An arginine near the end of a helix, directly beside an aspartate, was the most distinctive residue of the site on this target, a DUF3240 domain-containing protein from Pseudomonadota. The binder was an antibody Fv with a heavy chain (HC) and a light chain (LC), each numbered sequentially. All structures and binding outcomes described here came from computation, and none was measured.

Target sequence: MADFCLTLICPPTVEEKLLDVLLANAGSEVFTSTPTHSHGSGQQRLSATEQVMGRSRAMQVSVLLTTEELEQLRALLQRDFAGTGVRYWATPLALDGEFA

Starting design: VH: DVQLQESGPSLVKPSQTLSLTCSVTGDSSTIDIWSWIRKFPGNRLEYMGFVMDNGFSYYNPSLKSRISITRDTSKNQYYLDLNSVTTEDTATYYCANDTLDYWGQGTLVTVSA VL: DIVLTQSPATLSVTPGNSVSLSCRASQSVSDFLHWYQQKSHESPRLLIKYADQLESGIPSRFSGSGSGTDFTLSINSVETEDFGMYFCQQDLKLPLTFGGGTKLEIK

Co-folded model of the target and the binder:
């Protein structure tokens, strides 16, 4: 029933708040989170260690959403996460399902 | 900065459609979500819904069958239509930005025969 | 819907005294709880965002605390300009919801 996979990359400092919003509003029962690192420009605040290494710690979160859920969630995230360095994209799905 | 102003009739008869306009002036270039909120007699606030500049709208489920929120971004105007009103829809209606820190002055709409 | 219950409904205070206003959520809202002031014939004014972050231009006698389900707005040394309605508001989950308000009035 989902139309998109929404993927977000967030700094560790906002991870808990981001997950709280996703859990409260996502229509799917499951989403995934994966520790990762971000590289390149666009990172908001780098520690001295991160500046030396050219990367920063991040969390990648993926959630399957209908079009309506995606737009509702984007509106909430725009309100509360502007300026936080959270980056996102949505990938259209050809198919989704569950082997129950 | 940004200023919002509600306009429309102050009196509407039951069963008619309440139609309000939010006019936005000033620098709104960073704002793309516009909300409607109403305050009932007795000071209860109700979030009614929003419209985004891309045309997506969200409506409070309590109003879903009766409400429409639309926009004309070329005029910087945002519209509320509430169908089939009753006296329980008597309230002061506000428009606001996405973060609810810019509010219009509010317009009282009375629904009575 | 997430219900926000404010208490007391009315609070009478002599200017110069300090007060605390309560907001309780029916389920956790994390720190997505904001406080508004509304004076007679005015629009709501944002005071505190994210439970404890004072909005720019708001006097430092206002402060907020709490997380999860129990939140407090404190006004240290109330001034005559502070009388009016105070609302809490959550934006963790759609629809956004407001508390029933606390009226702060002169004793």
């Amino acid at each position: 029933m989902a139309d998109f996979c929404l993927t977000l990359i967030c700094p560790p400092t906002v991870e808990e708040k981001l997950l709280d919003v996703l859990l409260a509003n996502a229509g799917s029962e499951v989403f995934t989170s994966t520790p990762t690192h971000s590289h390149g420009s666009g990172q908001q605040r780098l520690s001295a260690t991160e500046q030396v290494m050219g990367r920063s710690r991040a969390m990648q979160v993926s959630v399957l959403l209908t079009t309506e859920e995606l737009e509702q969630l984007r509106a909430l995230l725009q309100r509360d996460f502007a300026g936080t360095g959270v980056r996102y994209w949505a990938t259209p799905l050809a198919l989704d399902g569950e082997f129950a | 900065d940004v200023q919002l102003q509600e306009s429309g009739p102050s009196l509407v008869k039951p069963s008619q459609t309440l139609s309000l306009t939010c006019s936005v002036t000033g620098d709104s270039s960073t704002i793309d979500i516009w909300s409607w909120i109403r305050k009932f007699p007795g000071n209860r606030l109700e979030y009614m819904g929003f419209v985004m500049d891309n045309g997506f709208s969200y409506y409070n489920p309590s109003l879903k069958s009766r409400i429409s929120i639309t926009r004309d971004t070329s005029k910087n105007q945002y519209y509320l239509d509430l169908n089939s009103v009753t006296t329980e829809d008597t309230a002061t209606y506000y428009c606001a930005n996405d973060t609810l820190d810019y509010w219009g002055q509010g317009t009282l709409v009375t629904v009575s025969a | 819907d997430i219900v926000l219950t404010q208490s007391p409904a009315t609070l009478s205070v002599t200017p110069g005294n300090s007060v605390s206003l309560s907001c309780r959520a029916s389920q956790s809202v994390s720190d997505f709880l904001h406080w508004y002031q509304q004076k007679s014939h005015e629009s709501p004014r944002l005071l505190i965002k994210y439970a404890d972050q004072l909005e720019s231009g708001i006097p430092s006698r206002f402060s907020g605390s709490g997380s999860g389900t129990d939140f407090t707005l404190s006004i240290n040394s109330v001034e005559t300009e502070d009388f009016g309605m105070y609302f809490c508001q959550q934006d963790l989950k759609l629809p956004l919801t407001f508390g029933g308000g606390t009226k702060l009035e002169i004793k």

The arginine, R79, lay on a helix running from E68 to D80, followed by F81 in a loop. A second helical stretch, K17 to N25, completed the site. The HC lay along the first helix, while the LC reached both. Below, binder residues carry HC or LC, and residues without a chain label are the target's. The starting design was the initial running best.

The first variant was HC F56S/Y58F, in CDR-H2. HC F56 had rested against E68, E71 and Q72, and HC Y58 against Q72. The modelled interface deteriorated. The serine touched and hydrogen-bonded to E71 but reached neither E68 nor Q72, while the new phenylalanine kept its Q72 contact. The lost ring at HC 56 was the likelier cause, although the two substitutions were not separated.

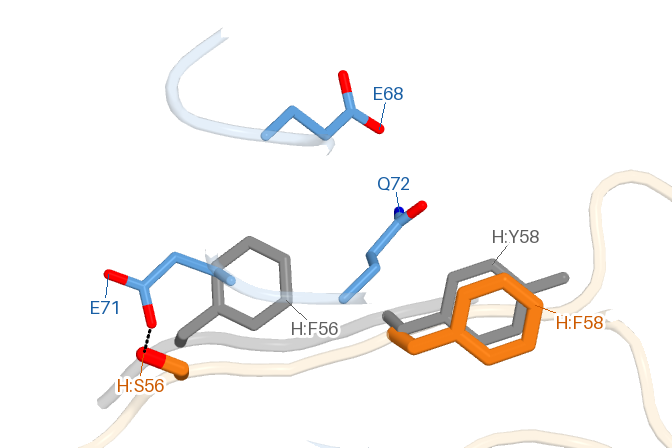
HC F56S/Y58F beside E68, E71 and Q72, with old side chains in gray, new ones in orange and target residues in blue. The close-ups each come from a single predicted structure, whose polar contacts are dashed; a bond that most other predictions lack is treated as absent in the text.

HC T99E was combined with LC D31Q. The threonine had leaned on R79, and the aspartate had formed a salt bridge with K17. The pair was predicted to be roughly neutral and was not kept. The glutamate only grazed R79, and the glutamine stayed against K17 without the salt bridge. A nearby opposite charge thus did not guarantee an ion pair, and the K17 bridge seemed dispensable, unless the two effects cancelled.

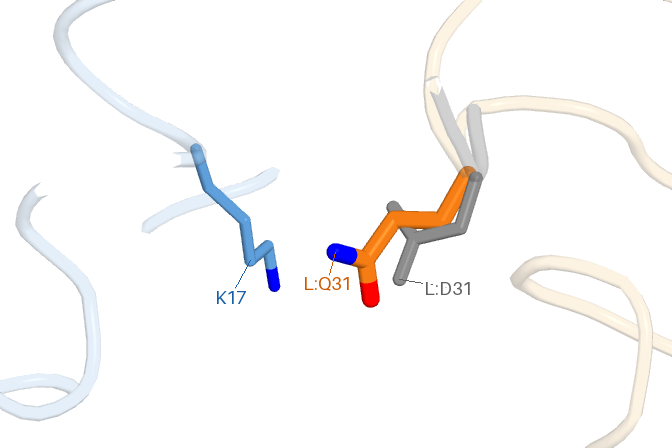
LC D31Q next to K17.

LC Y50H/L92R altered contacts with both helices. LC Y50 had touched and hydrogen-bonded to D80. LC L92 had lain against D20, V21 and A24, with a backbone hydrogen bond to N25. This variant came out far behind in the prediction. It could not be placed reliably on the target, so its contacts were unknown. Histidine may have been too short to reach D80, or a long, charged arginine may have suited the small nonpolar V21 and A24 poorly.

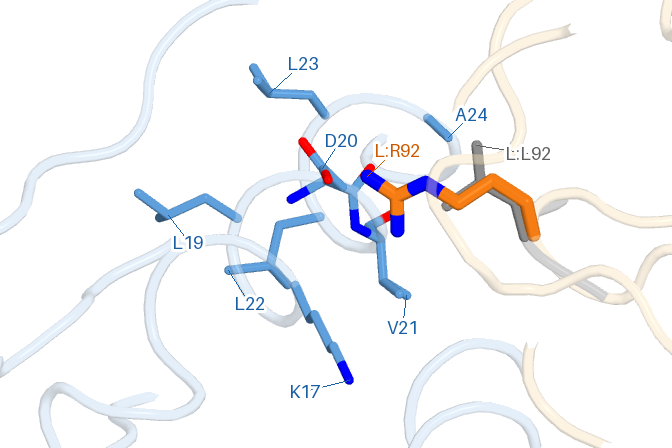
LC L92R overlaid on the earlier design's pose, near K17, D20, V21 and A24.

In HC F56I/LC F32M, two aromatic rings became nonaromatic hydrophobic side chains. HC F56 had covered E68, E71 and Q72, while LC F32 had spanned the helices, touching K17, V21, D80 and F81. The variant ranked far worse, and its binding position was uncertain. Hydrophobicity alone apparently could not replace a broad, flat ring at one or both positions.

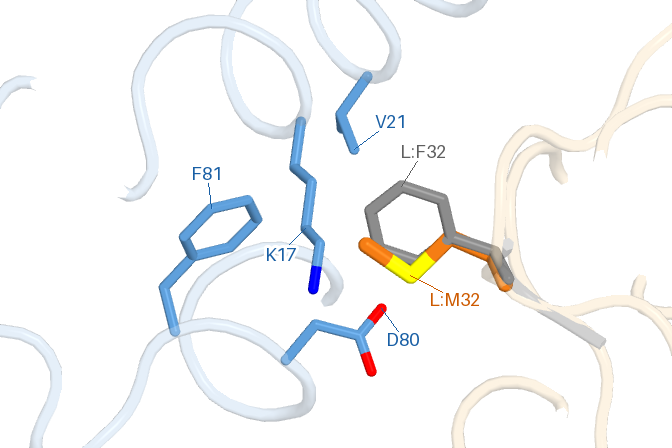
LC F32M superimposed on the earlier design's pose, among K17, V21, D80 and F81.

Tyrosines were introduced by HC N54Y/LC L92Y. The asparagine had only brushed E71 and R74, whereas the leucine had sat on D20, V21 and A24. The prediction was strongly deleterious, with no dependable arrangement of the complex. A bulky ring could have crowded the helix face beneath LC 92, but the HC substitution may have contributed too.

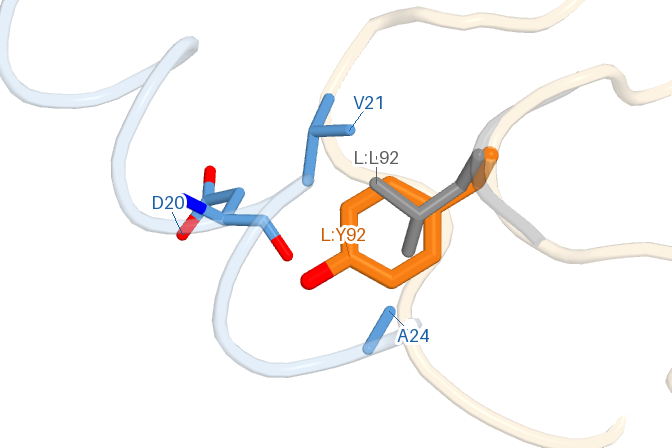
LC L92Y laid onto the earlier design's pose, with D20, V21 and A24.

HC F56K/LC F32A again replaced the phenylalanine lying over E68, E71 and Q72 and the one lying among K17, V21, D80 and F81. The modelled interface deteriorated sharply, and no trustworthy placement emerged. Lysine could in principle pair with the glutamates, but any such benefit did not offset the loss of both rings. Alanine would probably have left a gap between the helices.

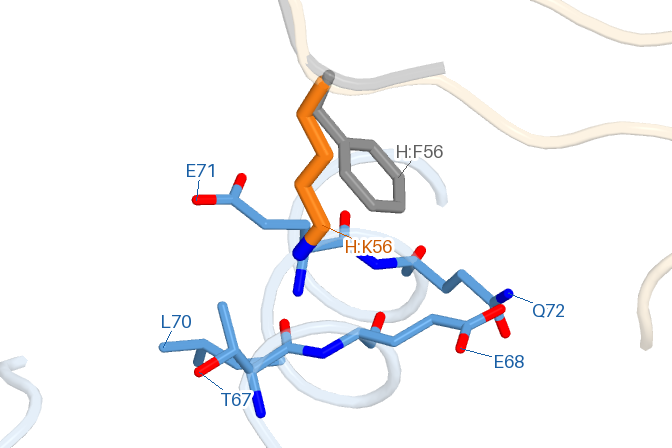
HC F56K placed on the earlier design's pose, near E68, E71 and Q72.

LC L96M was a single substitution in CDR-L3, where the leucine had made only marginal contact with L76. It ranked worse, and the complex could not be modelled with confidence. So faint a contact did not explain the result. The leucine may have supported the loop or the junction between the antibody chains.

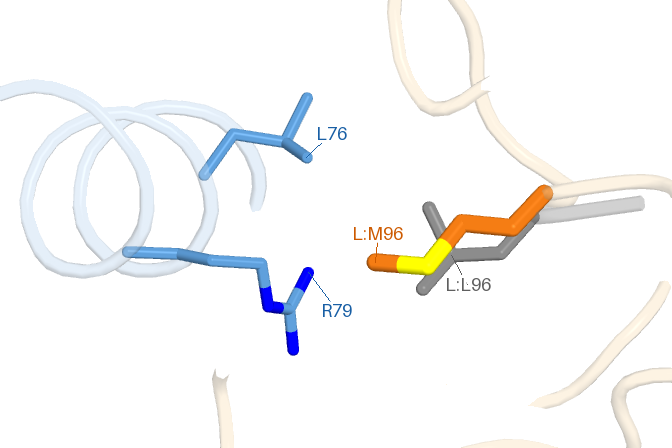
LC L96M with L76 and R79.

HC I31R changed a CDR-H1 residue that had no consistent contact with the target. It came out ahead in the prediction and became the running best. The arginine made no consistent contact either, so the contacts offered no explanation. A long-range attraction to the site's acidic residues, or an effect on the loop, was possible.

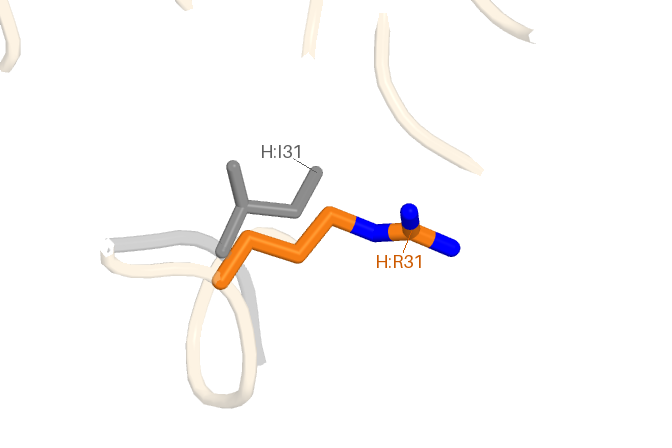
HC I31R, with no target residue close enough to be drawn.

On that new background came HC F56S/D98S. The phenylalanine had contacted E68, E71 and Q72, and the CDR-H3 aspartate had hydrogen-bonded to R79 through the backbone. The pair was predicted to be deleterious. HC S98 preserved that bond, but HC S56 scarcely reached E71, and LC K93 lost its contact with A24. As in the first variant, reduced coverage of the helix by HC 56 was a plausible cause.

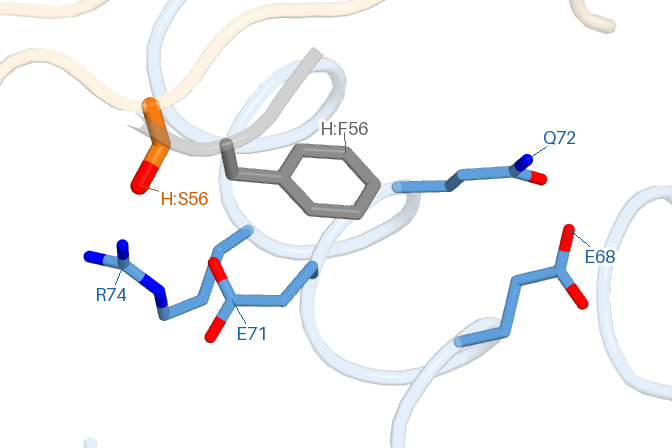
HC F56S alongside E68, E71, Q72 and R74.

HC F56T/LC Y50P replaced the same ring over E68, E71 and Q72, together with the tyrosine that had hydrogen-bonded to both the side chain and backbone of D80. The variant fell behind in the prediction. Threonine touched only E71, and proline hardly met D80. Elsewhere, HC D32 gained a salt bridge with R74, HC M52 a contact with E71, and HC D98 a hydrogen bond to Q78. These gains apparently did not make up for the two aromatic side chains.

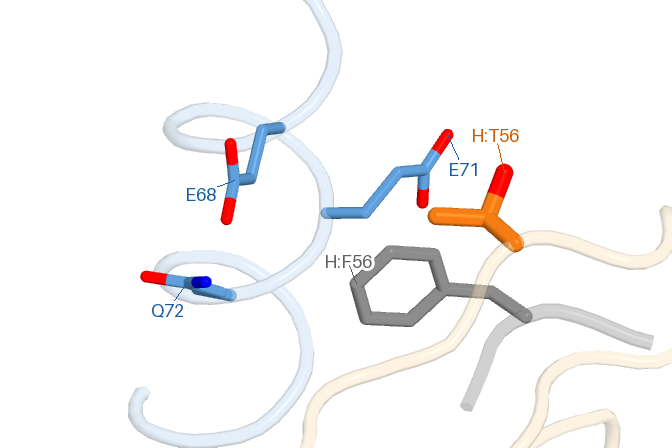
HC F56T near E68, E71 and Q72.

HC I33Y/D98S paired a CDR-H1 substitution with the serine tried before. The isoleucine had rested on A75 and Q78, and the aspartate had made its backbone bond to R79. The modelled interface improved, and both substitutions entered the running best. The tyrosine retained the isoleucine's contacts and added a hydrogen bond to the backbone of A75. The serine kept the R79 bond, and LC K93 again lost A24. Alanine's small side chain probably left room for a ring to approach the helix backbone, though neither substitution was tested alone.

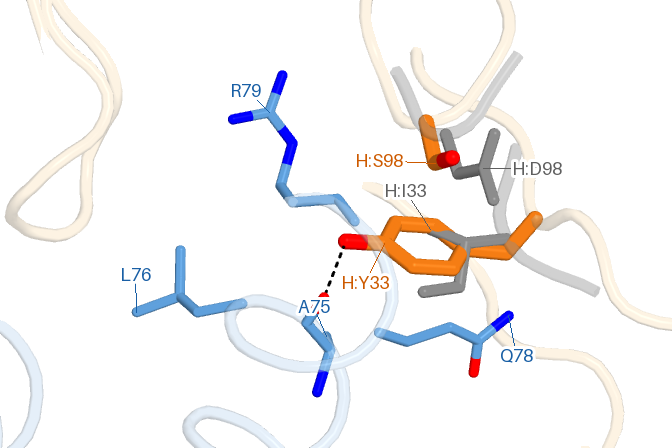
HC I33Y/D98S with A75, L76, Q78 and R79.

Next was HC F50Y/LC L92F. HC F50 had sat against A75, and LC L92 against D20, V21 and A24. The variant ranked far worse. Both new residues kept the old contacts, LC Y50 gained a hydrogen bond to the R79 backbone, and LC K93 regained A24. However, HC Y33 lost Q78, and the hydrogen bonds from HC N54 to E71 and from LC S30 to D20 disappeared. Extra bulk at either position may have shifted the binder enough to disturb these neighbours.

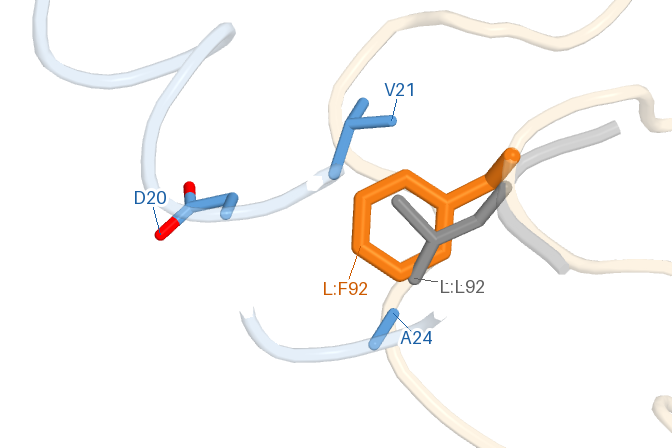
LC L92F against D20, V21 and A24.

HC F50M changed only the phenylalanine that had rested on A75. It was predicted to be strongly deleterious. Methionine made just a glancing contact with A75, HC F56 lost E68 and Q72, and LC L94 lost its backbone hydrogen bond to N25. This isolated substitution suggested that the rigid ring both covered A75 and helped position the surrounding residues. With the tyrosine result, it pointed to a close fit for phenylalanine.

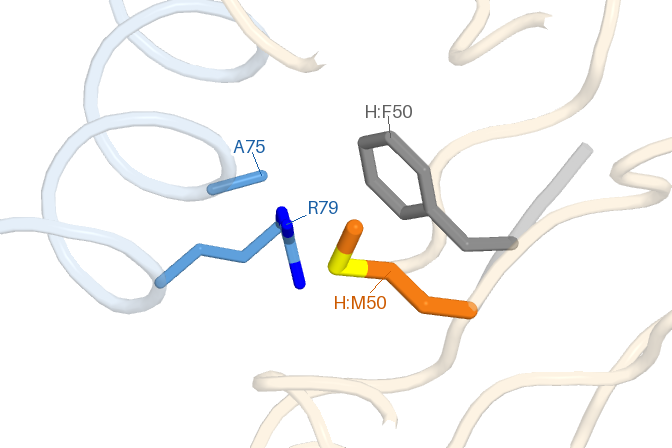
HC F50M near A75 and R79.

LC D91S/L92I changed adjacent CDR-L3 residues. The aspartate had formed a salt bridge with R79 while lying close to the like-charged D80, and the leucine had covered D20, V21 and A24. The pair came out ahead in the prediction and became the running best. Serine stayed against R79 and hydrogen-bonded to D80. Isoleucine kept the leucine's contacts, including the backbone bond to N25, although LC L94 lost its own bond to that residue. Relieving repulsion from D80 may have been worth more than the salt bridge, but the isoleucine could also have helped.

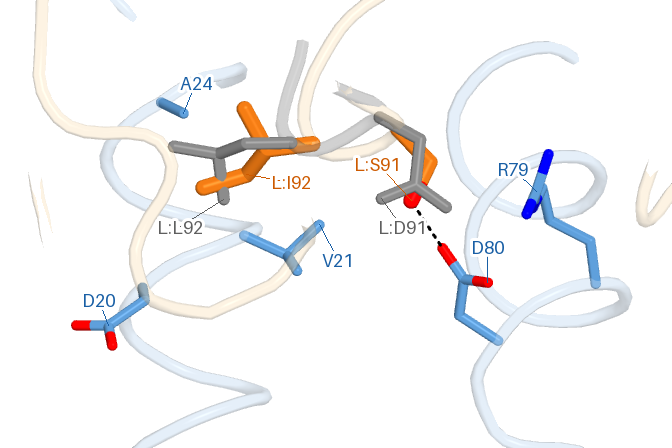
LC D91S/L92I with D20, V21, A24, R79 and D80.

HC Y33L/LC F32S replaced the tyrosine that had engaged A75 and Q78 and the phenylalanine that had spanned K17, V21, D80 and F81. The modelled interface deteriorated greatly, leaving no reliable binding position. Leucine had no hydroxyl to offer the A75 backbone, and serine was probably too small to bridge the helices. Their separate effects remained unknown.

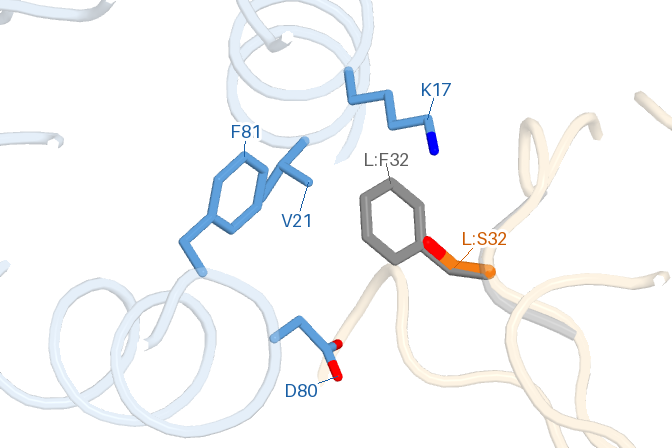
LC F32S overlaid on the earlier design's pose, among K17, V21, D80 and F81.

The best design overall carried HC I31R/I33Y/D98S and LC D91S/L92I. It ranked far better than the start, and its interface was predicted with confidence. In that model, HC R31 also made a backbone hydrogen bond to Q78, and HC M52 touched A75.

Final design: VH: DVQLQESGPSLVKPSQTLSLTCSVTGDSSTRDYWSWIRKFPGNRLEYMGFVMDNGFSYYNPSLKSRISITRDTSKNQYYLDLNSVTTEDTATYYCANSTLDYWGQGTLVTVSA VL: DIVLTQSPATLSVTPGNSVSLSCRASQSVSDFLHWYQQKSHESPRLLIKYADQLESGIPSRFSGSGSGTDFTLSINSVETEDFGMYFCQQSIKLPLTFGGGTKLEIK

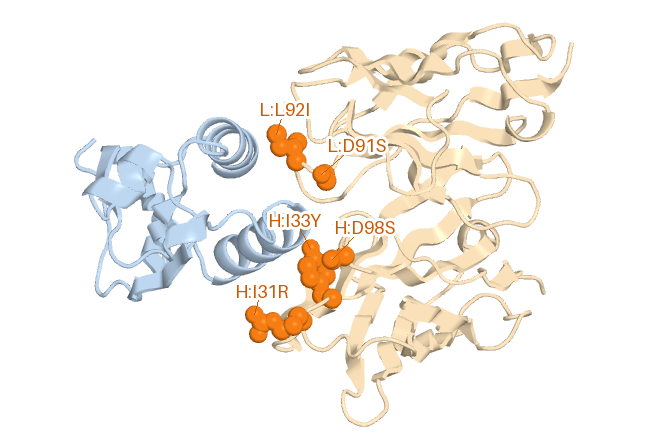
The whole final complex, with the target in pale blue, the binder in pale orange and side chains that differ from the start as orange spheres.

For this target, the predictions favored aromatic coverage of the helices: phenylalanine at HC 50 over A75, at HC 56 over E71 and Q72, and at LC 32 among K17, V21, D80 and F81. They also favored tyrosines able to hydrogen-bond, at HC 33 to the A75 backbone and at LC 50 to D80. Around R79 and D80, small neutral serines at LC 91 and HC 98 appeared in the improved designs, and the best needed no salt bridge to R79. A branched aliphatic residue suited LC 92 over V21 and A24, and arginine was preferred to isoleucine at HC 31 for reasons that stayed unclear.

The predictions weighed against removing those rings, against arginine or an aromatic at LC 92, and against methionine at HC 50 or LC 96. Only the HC 31, HC 50 and LC 96 preferences rested on single substitutions, and the others were inferred from paired changes.